# Fitting a minibinder to a DUF3572 family protein

How can a binder cover greasy side chains while satisfying the charges around them? This site on a bacterial DUF3572 family protein poses that problem: leucines and valines lie among acidic and basic residues, on helices and a short loop.

Target sequence: MMKKSPPISTDTARDIAISALTFLTVDEARLSRFLDVTGWTPATLVSPESRETILITALDHLMGAEDLLLTFAAAHGLDPEDVALAHRAVQGIGGFAGDTGG

Starting binder, 94 residues: SEDDKLEQELFERIFLQVLKMPRRVKKKGKHEKEDVKELIKEIKKEIAEFEKEYPNLSPRIKRMIERIMKAAKEIENENDPEKIARKIIKALYS

Structure prediction before any mutation:
């Protein structure tokens, strides 16, 4: 059966997302594929509108491309499920404050 | 805020230099150390120009510059392109 990882901290999820973004940008073919999928240019990619969403988008790209996901996970000593947990966690970082009605 | 705008401007300048690195690395295998030196040189140039344009930077922006410069120092002997890019990108997102 699938093993279930414990909840991932926001720091760890953010670090995985930064690693995913790095993985996609360091290689010319991966970067070109990422830009083609998103429709972004490098200038758009670094824009204020993209700054936090690019972390989410990088993980989303891996989740939608099994070859990239498996390569990334293996290269970073991660279980693919840990990458999925990071993806879900970063979706709330920019707008998901820790304060709940407080 | 003015700091939010300056932080974003610096972020963009430095991140774009990192994005150029895949082409530099792929040109020739023999120039990996020279490619890192070129990236570091461009980062230092961008920061120097930024400081010249904005002579009264806040402590927040100065700390960002310090993080970027520290990361650039830490990678000067690194040959792994992913480690190089990760160090700089992490400094930008810190």
């Amino acid at each position: 059966m699938m093993k279930k990882s414990p909840p991932i901290s926001t720091d760890t999820a953010r670090d995985i997302a930064i690693s995913a973004l790095t993985f996609l940008t360091v290689d010319e073919a991966r970067l070109s594929r990422f830009l083609d999928v998103t429709g972004w240019t490098p200038a758009t990619l670094v824009s204020p509108e993209s700054r936090e969403t690019i972390l989410i988008t990088a993980l989303d790209h891996l989740m939608g491309a099994e070859d990239l996901l498996l390569t990334f996970a293996a290269a970073h000593g991660l279980d693919p499920e840990d990458v999925a947990l990071a993806h879900r966690a970063v979706q709330g970082i920019g707008g998901f404050a820790g304060d709940t009605g407080g | 805020s003015e700091d939010d705008k300056l932080e974003q401007e610096l972020f963009e300048r430095i991140f774009l230099q990192v994005l150029k690195m895949p082409r530099r690395v792929k040109k020739k295998g023999k120039h990996e150390k020279e490619d890192v030196k070129e990236l570091i040189k461009e980062i230092k140039k961008e920061i120097a120009e930024f400081e010249k344009e904005y002579p009264n930077l806040s402590p927040r922006i100065k700390r960002m510059i310090e993080r970027i410069m520290k990361a650039a120092k830490e990678i000067e002997n690194e040959n792994d392109p992913e480690k190089i890019a990760r160090k700089i990108i992490k400094a930008l997102y810190s």

All structures and binding effects here are computed, and only experiments could confirm them.

Binder helix 1 runs past target Val46 and Arg51, while helix 4 faces target Asp15 and Thr22. Each variant is compared with the working design, the best so far. Residues are the binder's unless marked as the target's.

## The contact faces of helices 1 and 4

Problem: A colleague expects Glu12 to Leu, Phe15 to Thr and Glu82 to Lys to weaken binding. Do the predictions agree?

Solution: Yes, by a wide margin. No reliable complex emerges. Shrinking Phe15 may remove its cover of target Leu21 and Val46, but the mutations cannot be separated.

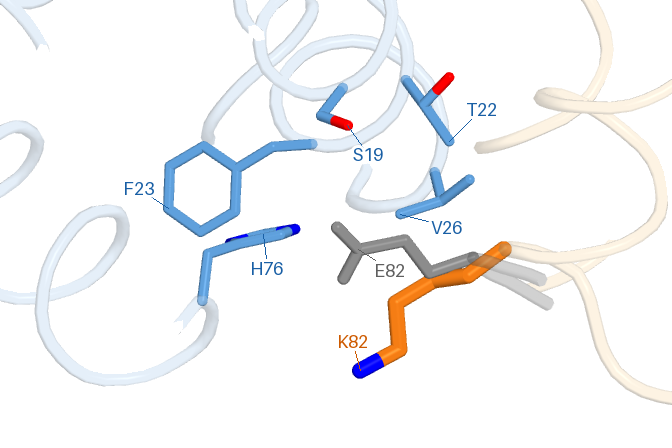
Glu82 to Lys near target Val26 and His76, with the old side chain gray, the new orange and target residues blue. Dashes in these pictures mark polar contacts in a single prediction; the text follows the consensus of the predictions, so the two can differ.

Problem: What happens to affinity with Leu16 to Asp, Leu19 to Phe, Lys26 to Pro and Lys90 to Arg?

Solution: Predicted affinity falls. Phe19 reaches target Leu31, Pro42 and Leu45, and Arg90 keeps the salt bridge to target Asp15. However, positions 16 and 26 let go of target Val46 and Glu28, and proline may disturb helix 1.

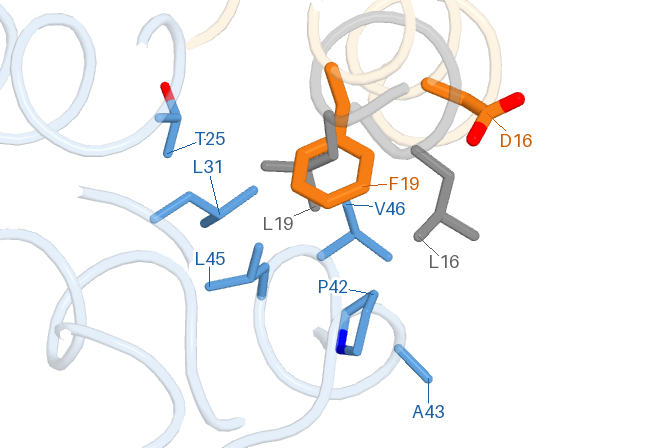
Leu19 to Phe and Leu16 to Asp near target Leu31, Pro42 and Val46.

Problem: If the working design acquires Phe11 to Met, Glu12 to Lys and Arg86 to Lys, which way does binding move?

Solution: Sharply downward, in the prediction. Lys86 preserves arginine's contacts, so the trouble may lie in helix 1, where Met11 leaves target Val46 and Gln8 loses its hydrogen bonds.

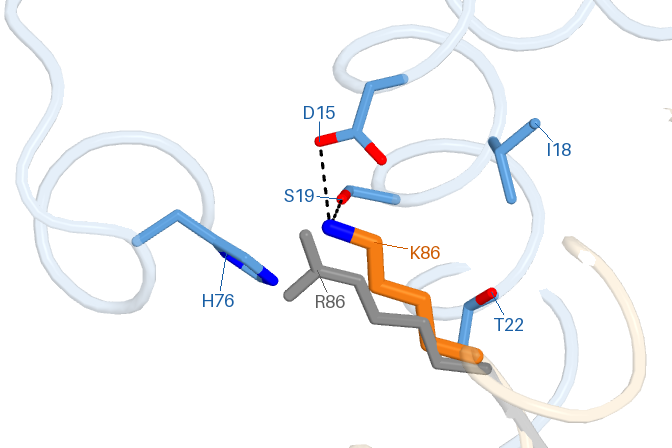
Arg86 to Lys near target Asp15, Ser19 and Thr22.

Problem: Gln8 to Met, Phe11 to Trp, Leu19 to Gln and Ile89 to Gln: gain, loss or wash?

Solution: A predicted wash, so the working design stays. The broad Trp11 ring adds contact with target Ser47 and Pro48, perhaps offsetting hydrogen bonds that Met8 cannot make.

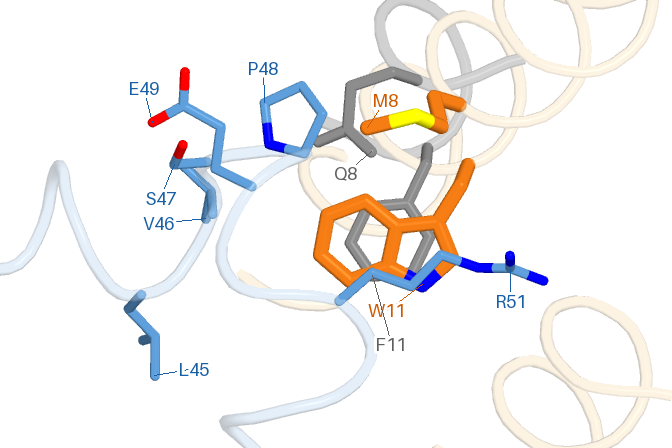
Phe11 to Trp and Gln8 to Met near target Val46, Pro48 and Arg51.

Problem: Do Glu7 to Gln, Glu12 to Leu, Leu19 to Trp and Arg86 to Asp damage the interface?

Solution: Yes, predicted binding suffers greatly. Salt bridges to target Arg51 and Asp15 disappear, and Asp86 brings negative charge near the latter. Trp19's new contacts with target Leu31 and Pro42 apparently cannot compensate.

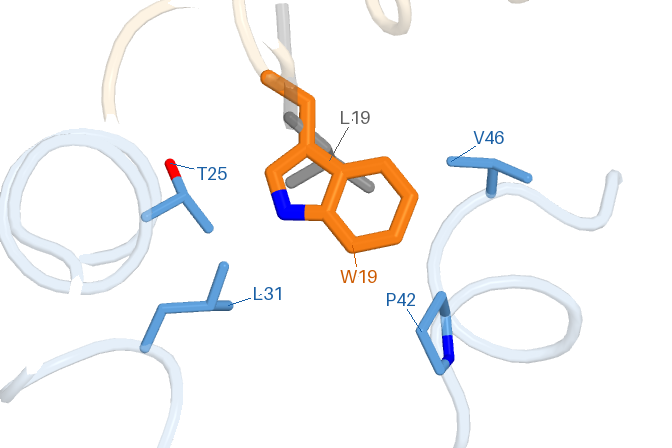
Leu19 to Trp near target Leu31, Pro42 and Val46.

Problem: Assume Phe11 to Tyr, Ala85 to Phe and Leu92 to Lys. Is binding predicted to drop?

Solution: Yes, steeply, leaving no dependable structure to interpret. Ala85 only grazes target Thr22 and Val26, and a ring might crowd them. Lys92 might repel target Arg51.

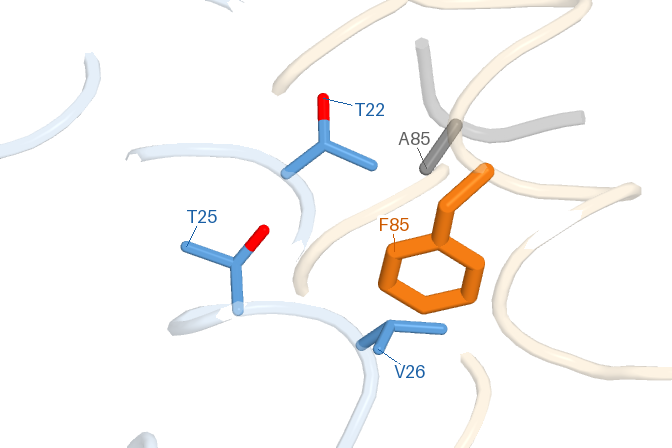
Ala85 to Phe near target Thr22, Thr25 and Val26.

## Around target Arg51, Asp15 and Thr22

Problem: My colleague thinks Glu7 to Arg, Phe11 to Ala, Leu19 to Met and Glu82 to Leu make a poorer binder. Is that so?

Solution: Yes, a far poorer one is predicted, with no convincing placement on the target. Arg7 would face target Arg51 with a like charge, and Ala11 gives up a ring that rests against it.

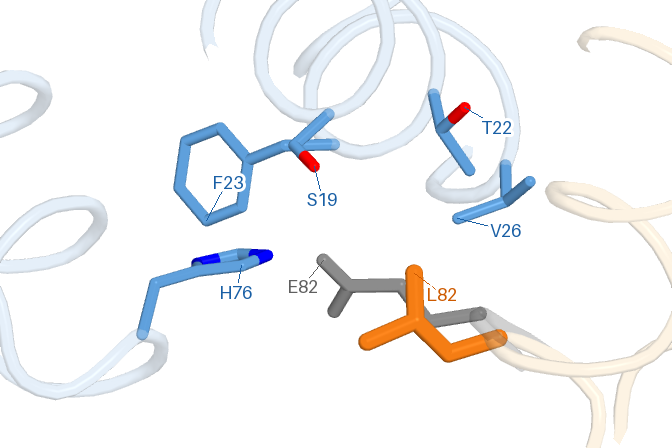
Glu82 to Leu near target Phe23, Val26 and His76.

Problem: How does affinity respond to Phe11 to Met, Leu19 to Met and Arg86 to Lys?

Solution: It falls in the model. Lys86 still pairs with target Asp15, but Met11 only brushes target Val46 and Arg51, and Met19 shifts from target Thr25 to Leu45. Helix 1 may sit less snugly.

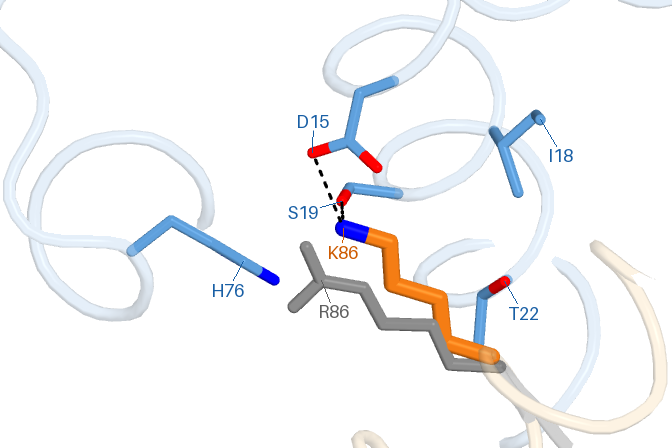
Arg86 to Lys near target Asp15, Ile18 and Ser19.

Problem: With Glu7 to Arg, Glu12 to Ala, Glu82 to Lys and Arg86 to Val, where would binding go?

Solution: Far downward, the model suggests. Arg7 abandons target Arg51. Short, uncharged Val86 still touches target Thr22 but cannot bond to target Asp15 or Ser19, so each helix loses a charged anchor.

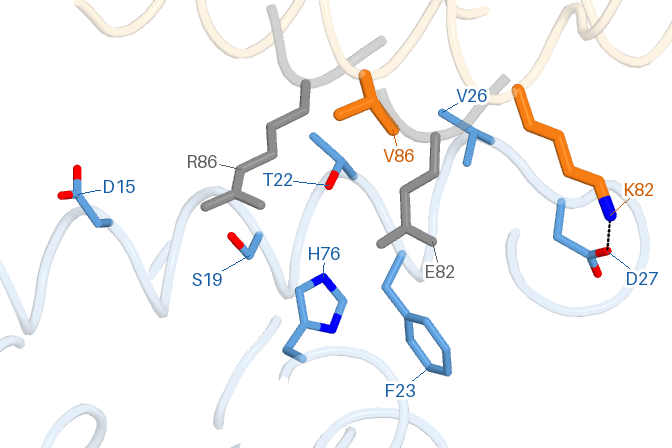
Arg86 to Val and Glu82 to Lys near target Asp15, Thr22 and Val26.

Problem: A quick check on Glu7 to Arg, Phe15 to Tyr and Leu92 to Phe: gain, loss or wash?

Solution: A large predicted loss. Tyr15 trades packing against target Leu21 for a hydrogen bond to target Thr25, while neither Arg7 nor Phe92 holds the target. The broken Glu7 salt bridge is again a suspect.

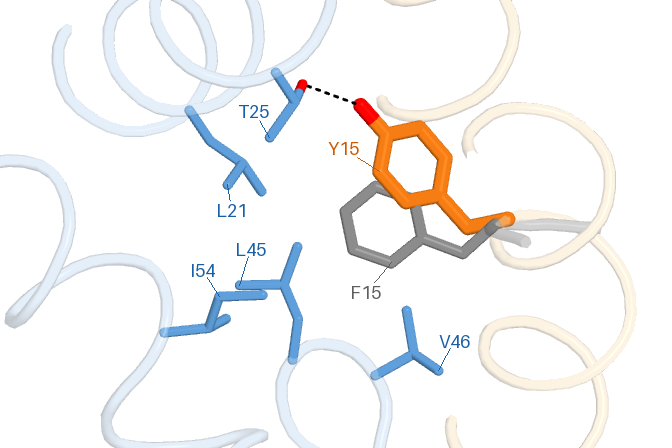
Phe15 to Tyr near target Leu21, Thr25 and Val46.

Problem: Would Leu16 to Ile, Pro22 to Ile and Ile89 to Glu harm the interface?

Solution: Yes, modelled binding suffers badly. Ile16 draws back from target Val46, and Ile22 lacks proline's contact with target Glu28. Glu89 hydrogen-bonds to target Thr22, but partly burying its charge may cost more than that earns.

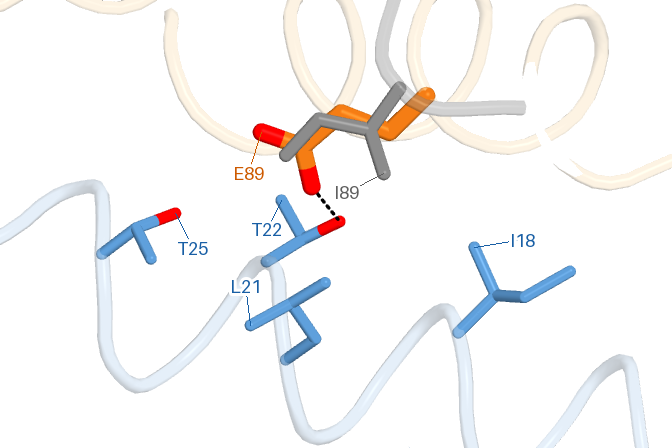
Ile89 to Glu near target Ile18, Leu21 and Thr22.

Problem: Suppose we introduce Asp4 to Asn, Gln8 to Arg, Glu82 to Met and Arg86 to Lys. Does predicted binding drop?

Solution: No, it rises, and this becomes the working design. Arg8 exchanges glutamine's hydrogen bonds for a salt bridge to target Glu49, and flexible Met82 lies across target Thr22, Phe23 and Val26. Either could help. Lys86 retains arginine's partners, and Asn4 makes no lasting contact.

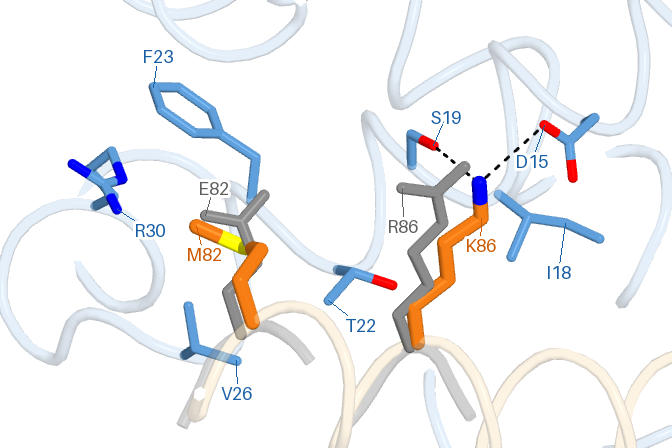
Arg86 to Lys and Glu82 to Met near target Asp15, Phe23 and Val26.

## Around target Leu21, Val26 and Val46

Problem: Is my colleague justified in expecting weaker binding from Glu7 to Leu, Arg8 to Lys, Phe15 to Asn and Tyr93 to Phe?

Solution: Yes, predicted binding is much weaker, and no trustworthy complex forms. Leu7 cannot pair with target Arg51, and polar Asn15 seems ill suited to target Leu45 and Val46. The two conservative swaps cannot be judged separately.

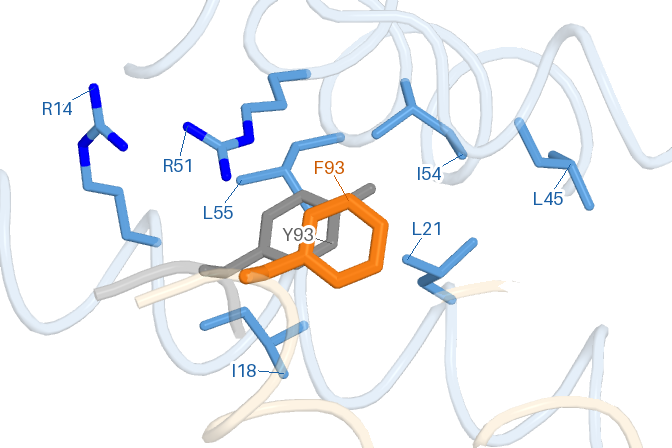
Tyr93 to Phe near target Arg14, Leu21 and Arg51.

Problem: What do Leu19 to Met, Ala72 to Leu and Ile89 to Phe do to affinity?

Solution: Computed affinity falls sharply. Phe89 adds contact with target Leu21, yet Arg8 loses target Glu49 and Phe11 leaves target Val46 and Pro48. Leu72, in helix 3, has no steady target contact and might disturb the binder's own packing.

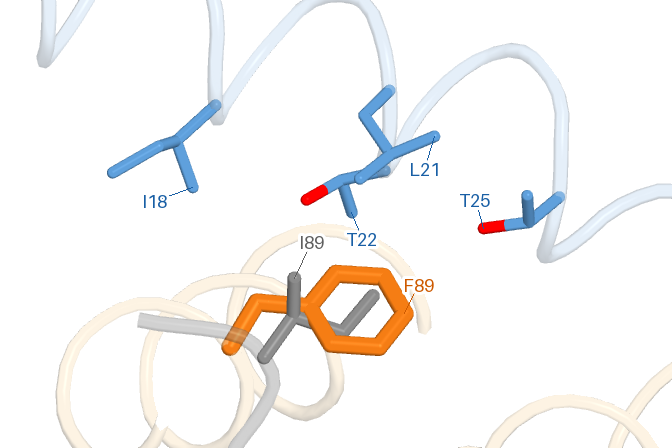
Ile89 to Phe near target Leu21 and Thr22.

Problem: Given Glu7 to Lys, Pro22 to Leu, Lys86 to Met and Leu92 to Ile, which way would binding move?

Solution: Steeply downward in the prediction, with no settled binding arrangement. Lys7 and Met86 cannot form the salt bridges to target Arg51 and Asp15, a plausible cause.

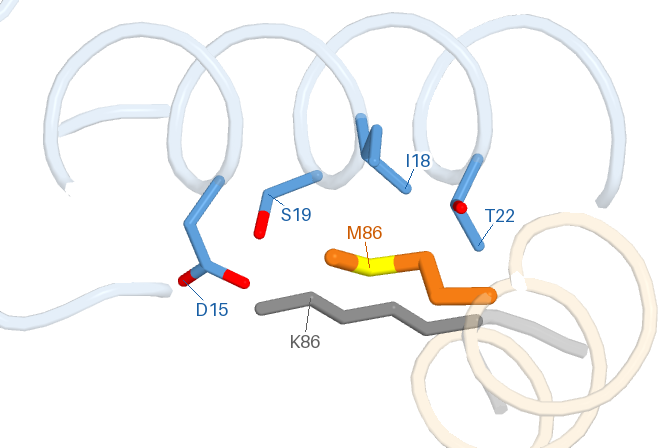
Lys86 to Met near target Asp15 and Ser19, with the variant laid onto the earlier design's pose.

Problem: Phe11 to Met, Pro22 to Ala and Ile89 to Phe: gain, loss or wash?

Solution: A predicted gain, and all three are carried forward. Phe89 spans target Thr22 and Val26, while Met11 keeps only target Val46. Ala22 hardly touches the target but may relax helix 1, as alanine suits helices better than proline. Met11 and Phe89 both appear in poorer variants, so context seems to matter.

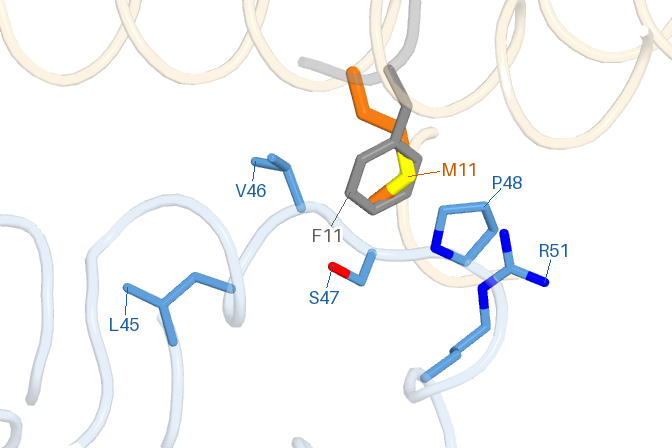
Phe11 to Met near target Val46, Pro48 and Arg51.

Problem: Can you tell whether Arg8 to Gln, Glu12 to Leu, Glu42 to Lys and Met82 to Glu hurt the interface?

Solution: Predicted binding holds, and the working design stays. Gln8 gives up the salt bridge to target Glu49 but hydrogen-bonds to the backbone of target Ala43. Leu12 adds target Pro42, Glu82 keeps only target Phe23, and Lys42 stays clear of the target. Gains and losses may cancel.

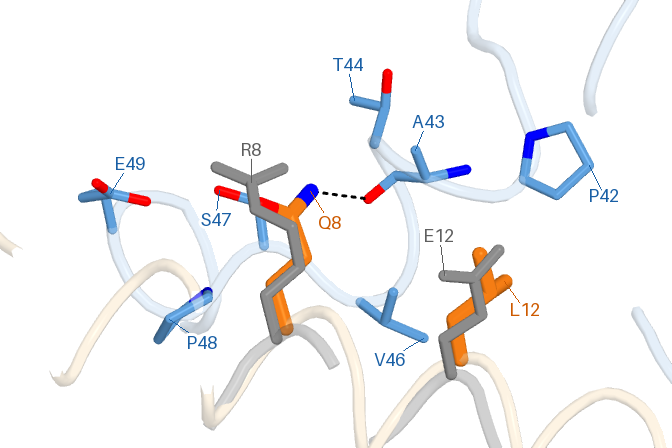
Arg8 to Gln and Glu12 to Leu near target Pro42, Val46 and Glu49.

## What this target wants

The best design carries Asn4, Arg8, Met11, Ala22, Met82, Lys86 and Phe89. It is predicted to bind far better than the start, with a confidently modelled interface.

Final binder: SEDNKLERELMERIFLQVLKMARRVKKKGKHEKEDVKELIKEIKKEIAEFEKEYPNLSPRIKRMIERIMKAAKEIENENDPMKIAKKIFKALYS

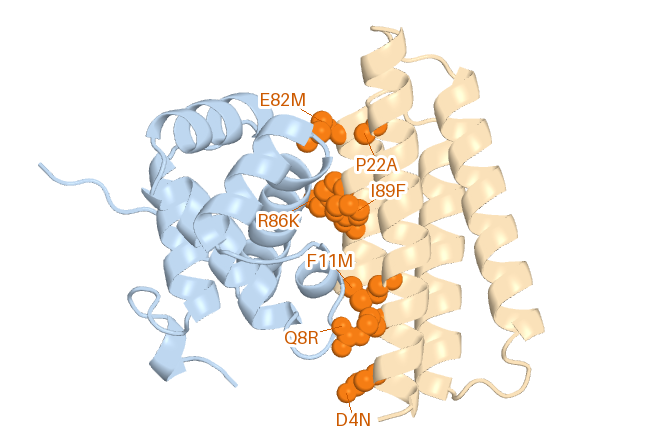
The whole final complex, with the target pale blue, the binder pale orange and side chains that differ from the start as orange spheres.

The predictions favor hydrophobic packing framed by complementary charges. Keep Glu7 opposite target Arg51, and lysine or arginine at 86 opposite target Asp15, supported by Lys90. Phe15 and Met11 cover target Val46, Met82 and Phe89 cover target Thr22 and Val26, and Tyr93 rests against target Leu21. Arg8 pairs with target Glu49, although positions 8 and 82 can accept glutamine and glutamate in a suitable combination.

Avoid removing the charges at 7 and 86, making position 15 polar, putting an acid at 89 or replacing Leu92. Every such variant fares far worse in the predictions, though each also carries other mutations that may share the blame.